Designing a minibinder for a bacterial winged helix DNA-binding domain-containing protein

The target had this sequence: MPKSSKDLLEFWEEQMKLSHTSSNYFFRKSPSHYHMMLIVMHSYKKSENLSVEELKTRLFKTSRPKSALMIKEACEKNFFSLEKKGKDHRKKYVVPTQGFIEEFSNYLTTLKSLSF

The 68-residue starting binder had this one: MKKEIRKIFEKFFEKLYEELKEYLKEQKKESKISEKEIEEIAKILAMEFVLKQAEKTGNEDDFEFFLV

Modelled complex:
Amino acid sequence: MPKSSKDLLEFWEEQMKLSHTSSNYFFRKSPSHYHMMLIVMHSYKKSENLSVEELKTRLFKTSRPKSALMIKEACEKNFFSLEKKGKDHRKKYVVPTQGFIEEFSNYLTTLKSLSF
Amino acid sequence: MKKEIRKIFEKFFEKLYEELKEYLKEQKKESKISEKEIEEIAKILAMEFVLKQAEKTGNEDDFEFFLV
Repeated sequence: MPKSSKDLLEFWEEQMKLSHTSSNYFFRKSPSHYHMMLIVMHSYKKSENLSVEELKTRLFKTSRPKSALMIKEACEKNFFSLEKKGKDHRKKYVVPTQGFIEEFSNYLTTLKSLSF
Repeated sequence: MKKEIRKIFEKFFEKLYEELKEYLKEQKKESKISEKEIEEIAKILAMEFVLKQAEKTGNEDDFEFFLV
């Protein structure tokens, strides 16, 4: 664990040097942002629908107003988008954009390649 | 069974988080980073380590405990 702690911190610092507009920076703003990224991308990988309301309830120790703001910001930055499915136009689902899918894939490849 | 495995995972994650937190406190003790910021970074690092292990082993079950 101590060796992994050094490598983890060094990797985190490298990611934080990226542009403040990057997804790597955005999803590291707080544990809730990183957790939101994981939930959305896991649902996408499993081809499971993730409603906005469901996502708001799942974010660890995050109020619903703050969760709503985080989702809105991710959409404004074009990391996520909202889709309407079926007859209920009021029910929106959170999906990653194609651009972020590619960014996340590159991130996972880099993460997997680290020796720790 | 699943309840018992979840408890083992939660203990592992807490131990990992605490180790990362103590490491970060030492590395950043002369910086302006607050205790709260250190705790938040440590939580992100712990989650990222779990993600790395899940991707390395292909075991999504280890990862799903964060997604519930």

The site on this winged helix protein ran from a hydrophobic patch at Leu8, Leu9 and Trp12, past Pro31 and Tyr34, to the basic Lys45 and Arg58, with Leu108, Leu111 and Phe116 alongside. Every structure and outcome here was computed from modeled complexes, not measured. Each candidate added mutations to the current lead, initially the starting binder.

The first candidate put tyrosine in place of Phe12, glutamate of Lys52, arginine of Glu55 and alanine of Phe66. It was predicted to engage the target about as strongly as the start, which remained the lead. Position 52 lost its hydrogen bonds to the target's C-terminal backbone, while Arg55 gained one at target Leu108, perhaps compensating.

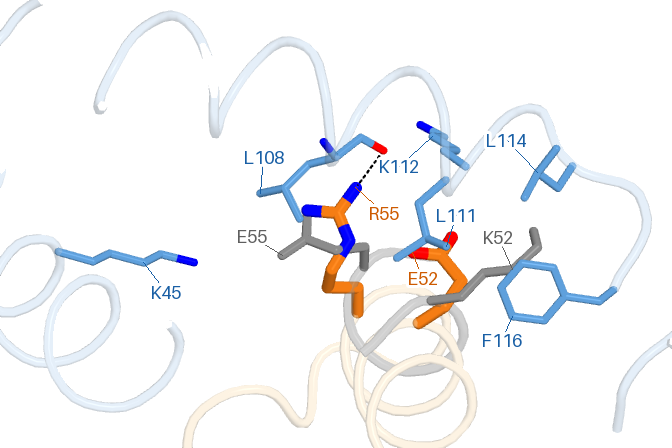
Glutamate in place of Lys52 and arginine of Glu55 near target Leu108 and Leu111, with old side chains gray, new ones orange and target residues blue. Dashes in these pictures mark polar contacts in a single prediction; the text goes by what most predictions agree on, which may be fewer bonds.

Next came phenylalanine in place of Tyr23, leucine of Glu55 and glycine of Glu64. Predicted binding strengthened, making this the current lead. Phe23 added target Leu9 to its contacts, and Leu55 reached beyond target Leu108 to Leu111 and Lys112. Broader nonpolar packing plausibly helped.

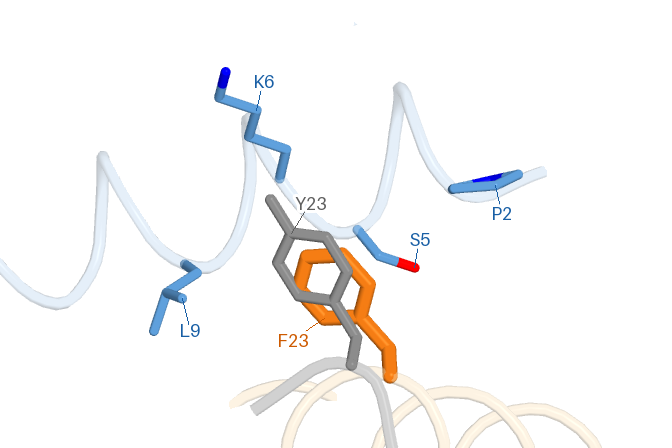
Phenylalanine in place of Tyr23, beside target Ser5, Lys6 and Leu9.

In simulations, glutamate in place of Leu45, lysine of Glu48 and arginine of Lys52 made binding far less favorable. The binder could not be placed reliably. Leu45 had nestled against target Leu8, Leu9 and Trp12, and Glu48 had paired with target Arg28, so buried charge and repulsion were possible causes.

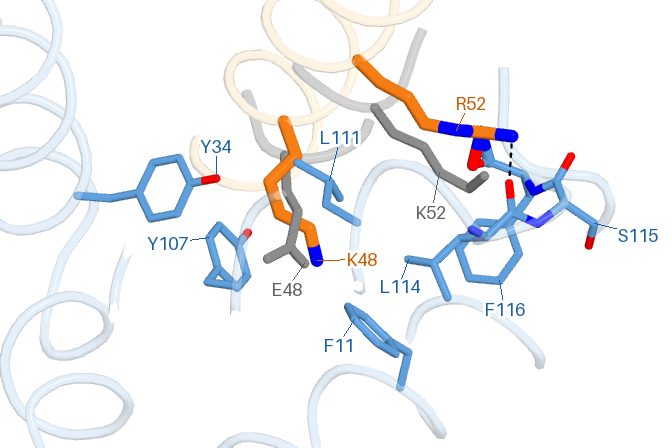
Arginine in place of Lys52 and lysine of Glu48, with target Phe11, Tyr107 and Leu111.

A candidate with phenylalanine in place of Leu24, valine of Ile41, aspartate of Glu60 and tyrosine of Gly64 was predicted to engage less strongly than the lead. Positions 24 and 41 kept their partners, and Tyr64 met target His42 and Leu108. However, the shorter Asp60 lost the salt bridge to target Lys45, and binder Lys28 lost its own to target Glu13.

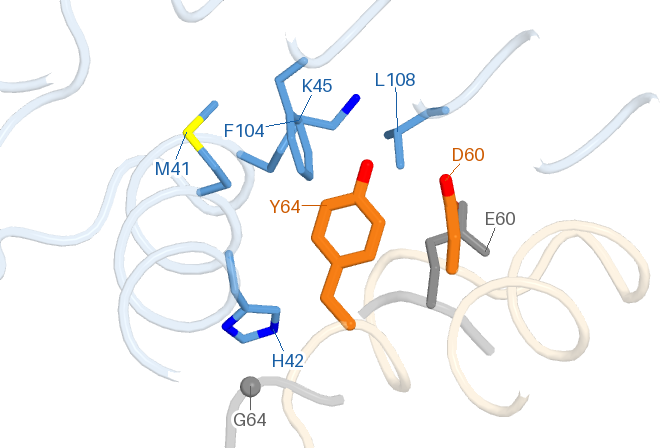
Tyrosine in place of Gly64 and aspartate of Glu60 near target His42 and Lys45, with the old binder overlaid on the new pose.

With tryptophan in place of Lys2, leucine of Phe23 and valine of Lys52, computed binding was far weaker. Leu23 let go of target Leu9. Val52 still touched target Leu111 and Phe116 but had no amine to bond with their backbone. Either loss may have mattered.

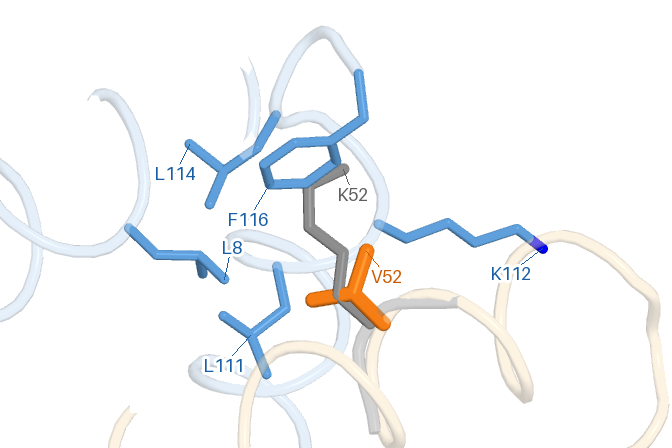
Valine in place of Lys52, near target Leu111, Leu114 and Phe116.

Modeled with tyrosine in place of Ile44 and asparagine of Gly64, the binder bound far less favorably. Tyr44 gained target Trp12 and a hydrogen bond to Arg28 but left Ser30 and Pro31, while Asn64 rested on target His42. The ring may have been too bulky for the space isoleucine had filled.

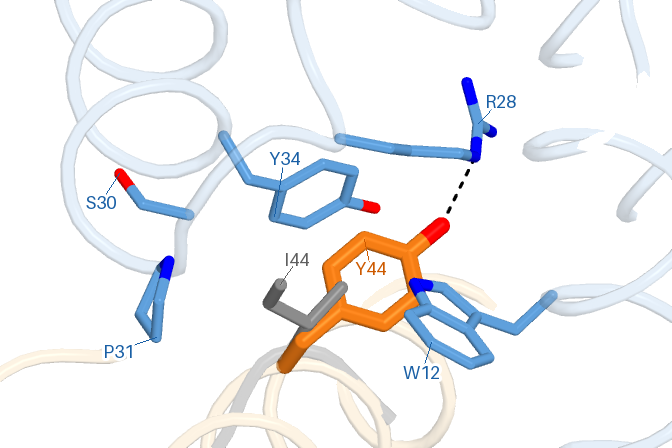
Tyrosine in place of Ile44, among target Trp12, Arg28 and Tyr34.

The candidate with arginine in place of Glu37 and methionine of Glu48 engaged the target more strongly in the model and became the lead. Arg37 bonded to the backbone of target Lys29, where glutamate had lacked a partner. Met48 gave up polar links to target Arg28 and Tyr107 and settled among Leu8, Phe11, Trp12 and Tyr34. That largely aromatic pocket probably suited a flexible, nonpolar chain.

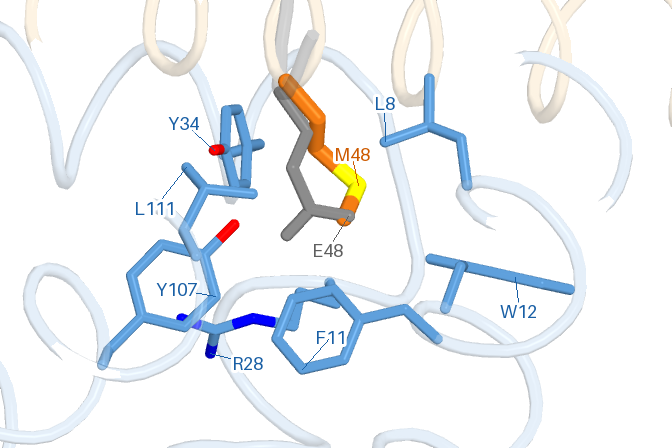
Methionine in place of Glu48, among target Leu8, Phe11, Trp12 and Tyr34.

Then came glutamine in place of Lys28, glutamate of Leu45, arginine of Phe49 and leucine of Phe63. Predicted binding was far weaker. Glu45 traded hydrophobic packing for a hydrogen bond to target Trp12, Arg49 lost target Leu8, and positions 28 and 63 disengaged. Charge again seemed ill suited to this greasy patch.

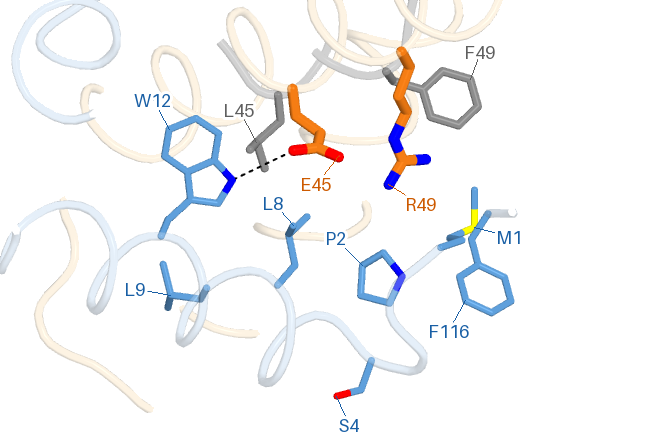
Glutamate in place of Leu45 and arginine of Phe49, near target Leu8, Leu9 and Trp12.

In simulations, arginine in place of Phe23, histidine of Leu55 and glycine of Leu67 made binding less favorable. Arg23 shifted from target Ser5, Lys6 and Leu9 to Pro2 and Leu8, His55 lost target Leu111, and Gly67 no longer covered target Leu38, Ile39 and His42. New hydrogen bonds apparently did not repay the lost packing.

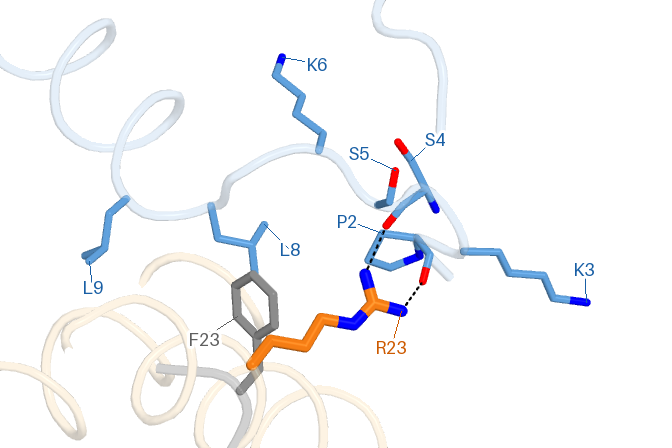
Arginine in place of Phe23, near target Pro2, Ser5 and Leu8.

A candidate with glutamate in place of Ile44, isoleucine of Lys52 and glutamate of Asp62 was predicted to engage less strongly. Glu44 gained hydrogen bonds to target Trp12 and Ser30, though partly burying its charge may have been costly. Ile52 could not bond to the target's backbone, and position 62 lost its bond to target His42.

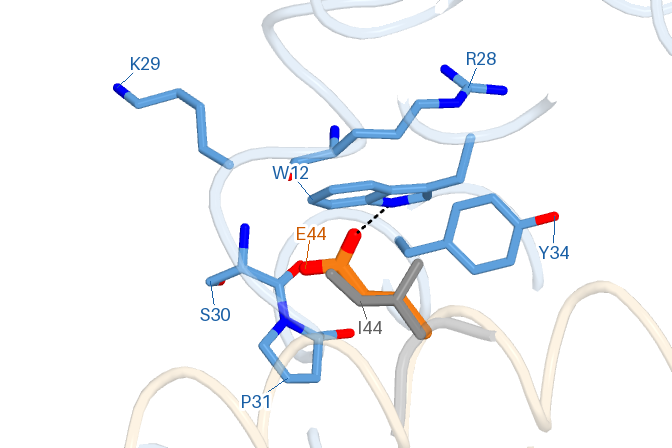
Glutamate in place of Ile44, beside target Trp12, Arg28 and Ser30.

With tyrosine in place of Glu30, alanine of Lys43, threonine of Ile44 and leucine of Phe63, computed binding was stronger, giving a new lead. Position 30, previously idle, now lay on target Leu9 and hydrogen-bonded to Glu13. Ala43 removed a positive charge near target Lys61 and touched Phe60. These gains perhaps outweighed reduced packing, since Thr44 met only target Arg28 and Leu63 had no lasting partner.

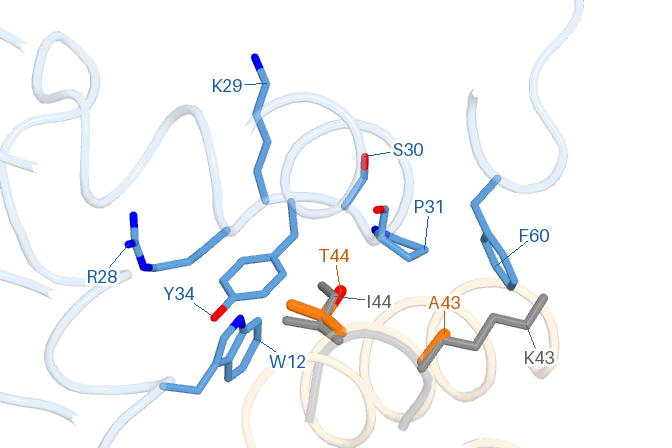
Threonine in place of Ile44 and alanine of Lys43, near target Arg28, Pro31 and Phe60.

Modeled with methionine in place of Leu55, isoleucine of Phe65 and lysine of Leu67, the binder bound about as favorably, and the lead stood. Met55 covered target Leu108, Leu111 and Lys112 just as leucine had, while the other two positions were marginal before and after.

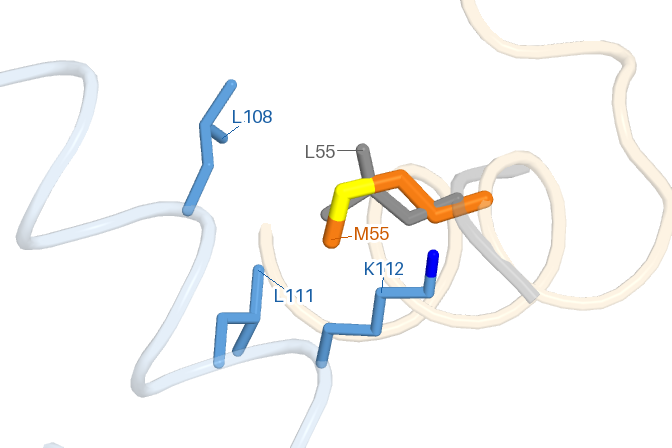
Methionine in place of Leu55, against target Leu108, Leu111 and Lys112.

The candidate with tryptophan in place of Thr44 and threonine of Phe65 was predicted to engage far less strongly. Trp44 touched much more of the target, including Trp12, Met16 and Tyr34, and Thr65 leaned on target His42. Yet binder Arg37 and Asp61 lost their links to target Lys29 and Lys45, suggesting that the large ring disturbed the overall fit.

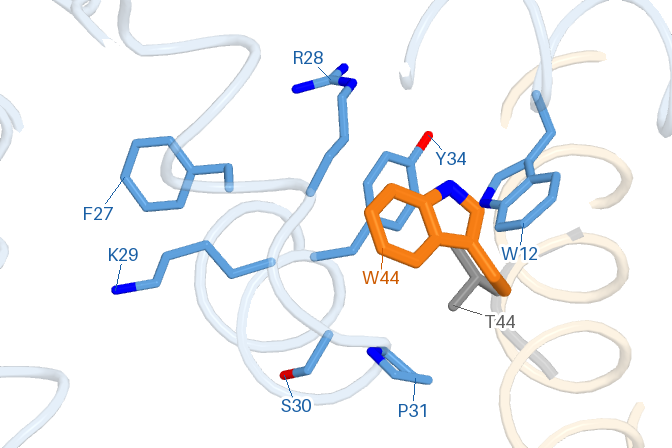
Tryptophan in place of Thr44, among target Trp12, Arg28, Pro31 and Tyr34.

Next were lysine in place of Glu14, proline of Lys28, isoleucine of Thr44 and proline of Leu67. Predicted binding was about level, so the lead stayed. Ile44 exchanged target Arg28 for Ser30 and Pro31, and the other positions had little contact to lose. Threonine itself thus seemed inessential to the earlier gain.

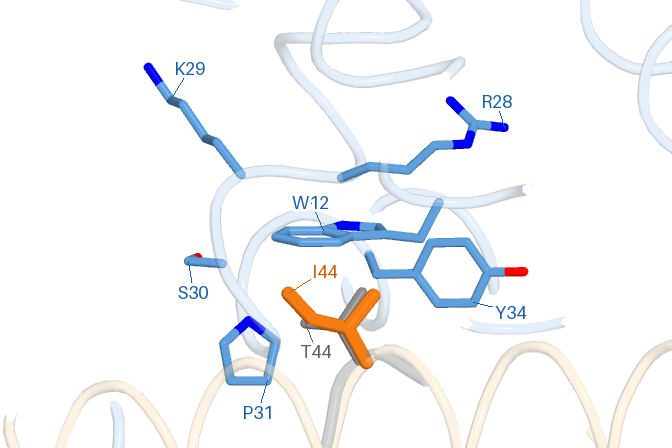
Isoleucine in place of Thr44, beside target Arg28, Ser30 and Pro31.

In simulations, glycine in place of Phe13, leucine of Ile41, valine of Leu55 and leucine of Val68 made binding less favorable. Leu41 kept target Trp12, but Gly13 lost target Phe60, the shorter Val55 missed target Leu111, and Leu68 lay free. Glycine may also have loosened the binder's first helix.

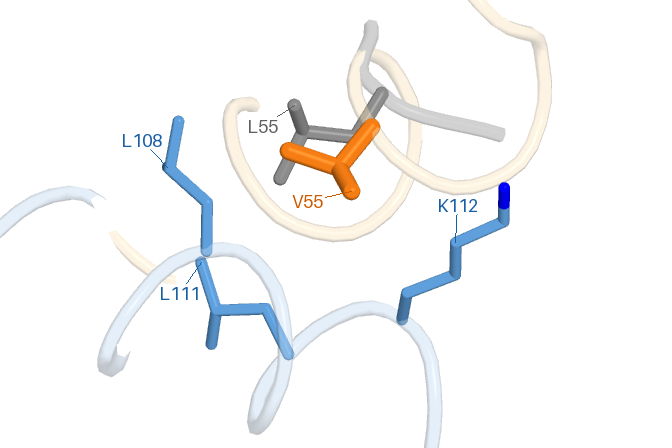
Valine in place of Leu55, near target Leu108, Leu111 and Lys112.

A candidate with leucine in place of Phe12, glutamate of Asp62 and glutamine of Val68 was predicted to engage more strongly and took the lead. Where valine had only grazed target Arg58, glutamine hydrogen-bonded to both its side chain and backbone. Positions 12 and 62 stayed out of contact, but binder Asp61 gained a salt bridge to target Lys46, so the credit may have been shared.

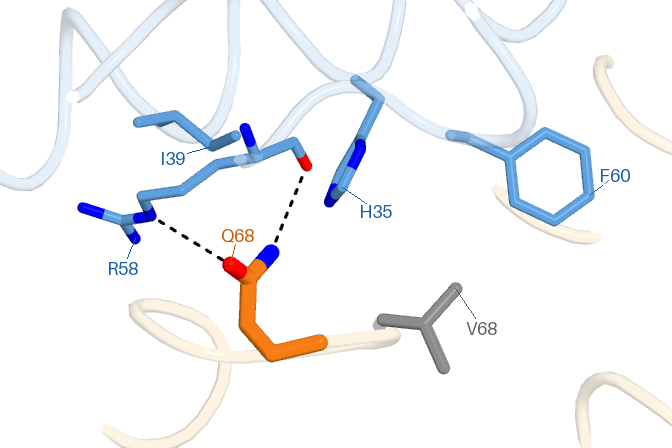
Glutamine in place of Val68, near target His35, Arg58 and Phe60.

With alanine in place of Tyr30 and tyrosine in place of both Leu45 and Phe66, computed binding was far weaker. Ala30 surrendered target Leu9 and Glu13, and Tyr66 exchanged a bond to target His35 for contact with Arg58. Tyr45 moved off target Leu9 and Trp12 toward Pro2, Phe11 and Phe116, perhaps being too large for leucine's niche.

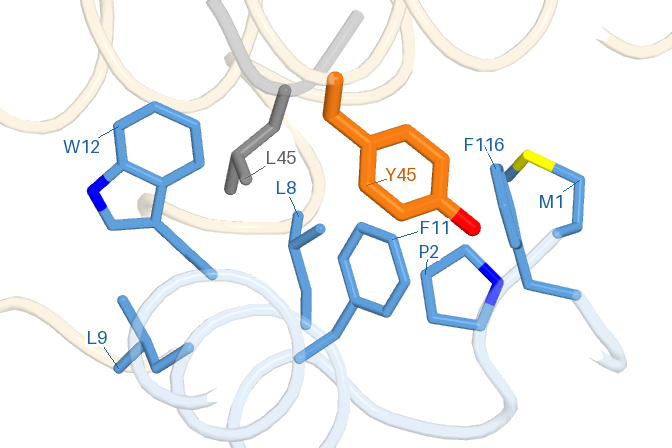
Tyrosine in place of Leu45, among target Leu8, Phe11, Trp12 and Phe116.

Modeled with leucine in place of Phe13, phenylalanine of Leu16, lysine of Phe23 and glycine of Phe49, the binder bound less favorably. Positions 13 and 16 lost target Phe60 and Met1, while Lys23 and Gly49 only brushed target Ser5 and Leu8. Thinner hydrophobic packing was the likely cost.

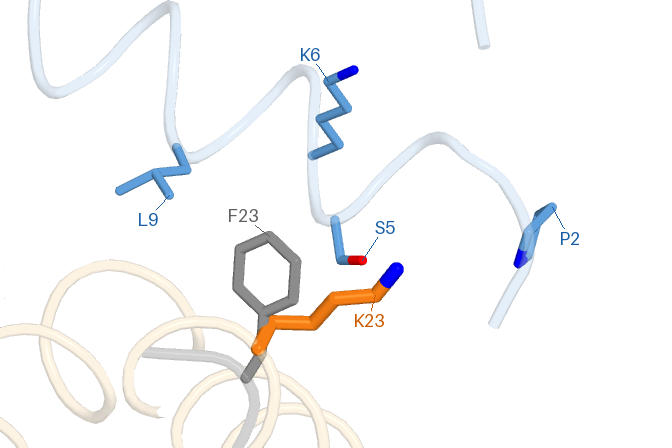
Lysine in place of Phe23, near target Ser5, Lys6 and Leu9.

The candidate with valine in place of Phe13, isoleucine of Leu20, arginine of Leu24 and tyrosine of Gln68 was predicted to engage far less strongly. No dependable arrangement emerged, so new contacts could not explain it. It had put charge where leucine met target Leu9 and removed the amide that bonded target Arg58.

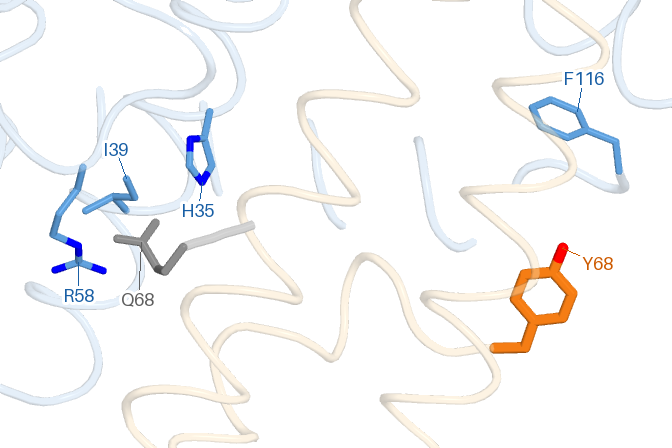
Tyrosine in place of Gln68 near target His35 and Arg58, with the variant overlaid on the earlier design's pose.

The best design overall was the lead that introduced Gln68: MKKEIRKIFEKLFEKLYEELKEFLKEQKKYSKISEKRIEEIAATLAMMFVLKQALKTGNEDELGFFLQ

It carried forward Leu12, Phe23, Tyr30, Arg37, Ala43, Thr44, Met48, Leu55, Glu62, Leu63, Gly64 and Gln68. Its interface was modeled with confidence, and its predicted binding was far stronger than the start's.

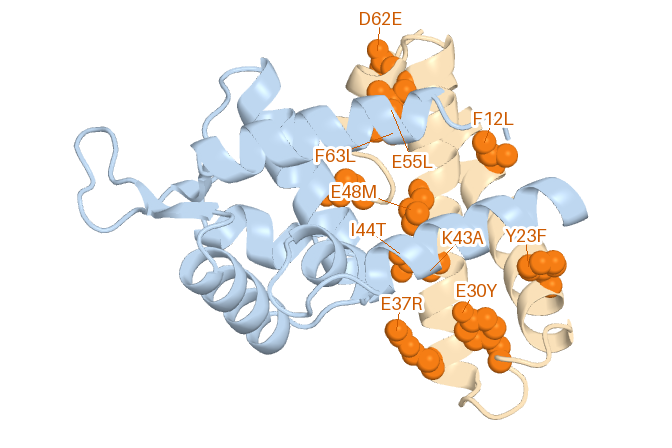
The whole final complex, with the target pale blue, the binder pale orange and side chains that differ from the start as orange spheres.

Because mutations always came in groups, the lessons for single positions were inferences. The predictions favored a nonpolar core, with binder Leu45, Met48 and Phe49 on the target patch around Leu8 and Trp12. Around it they favored aromatic rings at binder positions 23 and 30 over target Leu9, phenylalanine at 13 against target Phe60, and leucine or methionine at 55 beside target Leu108.

At the rim they favored polar partners: binder Arg37 for the backbone of target Lys29, acids at 60 and 61 for target Lys45 and Lys46, and Gln68 for target Arg58. Binder Lys52 suited the target's C-terminal backbone, although one candidate held level without it. The things to avoid were charge or a large ring at binder position 45, bulky aromatics at 44, where threonine or isoleucine sufficed, positive charge at 23, and glycine where a hydrophobic side chain had been covering the target.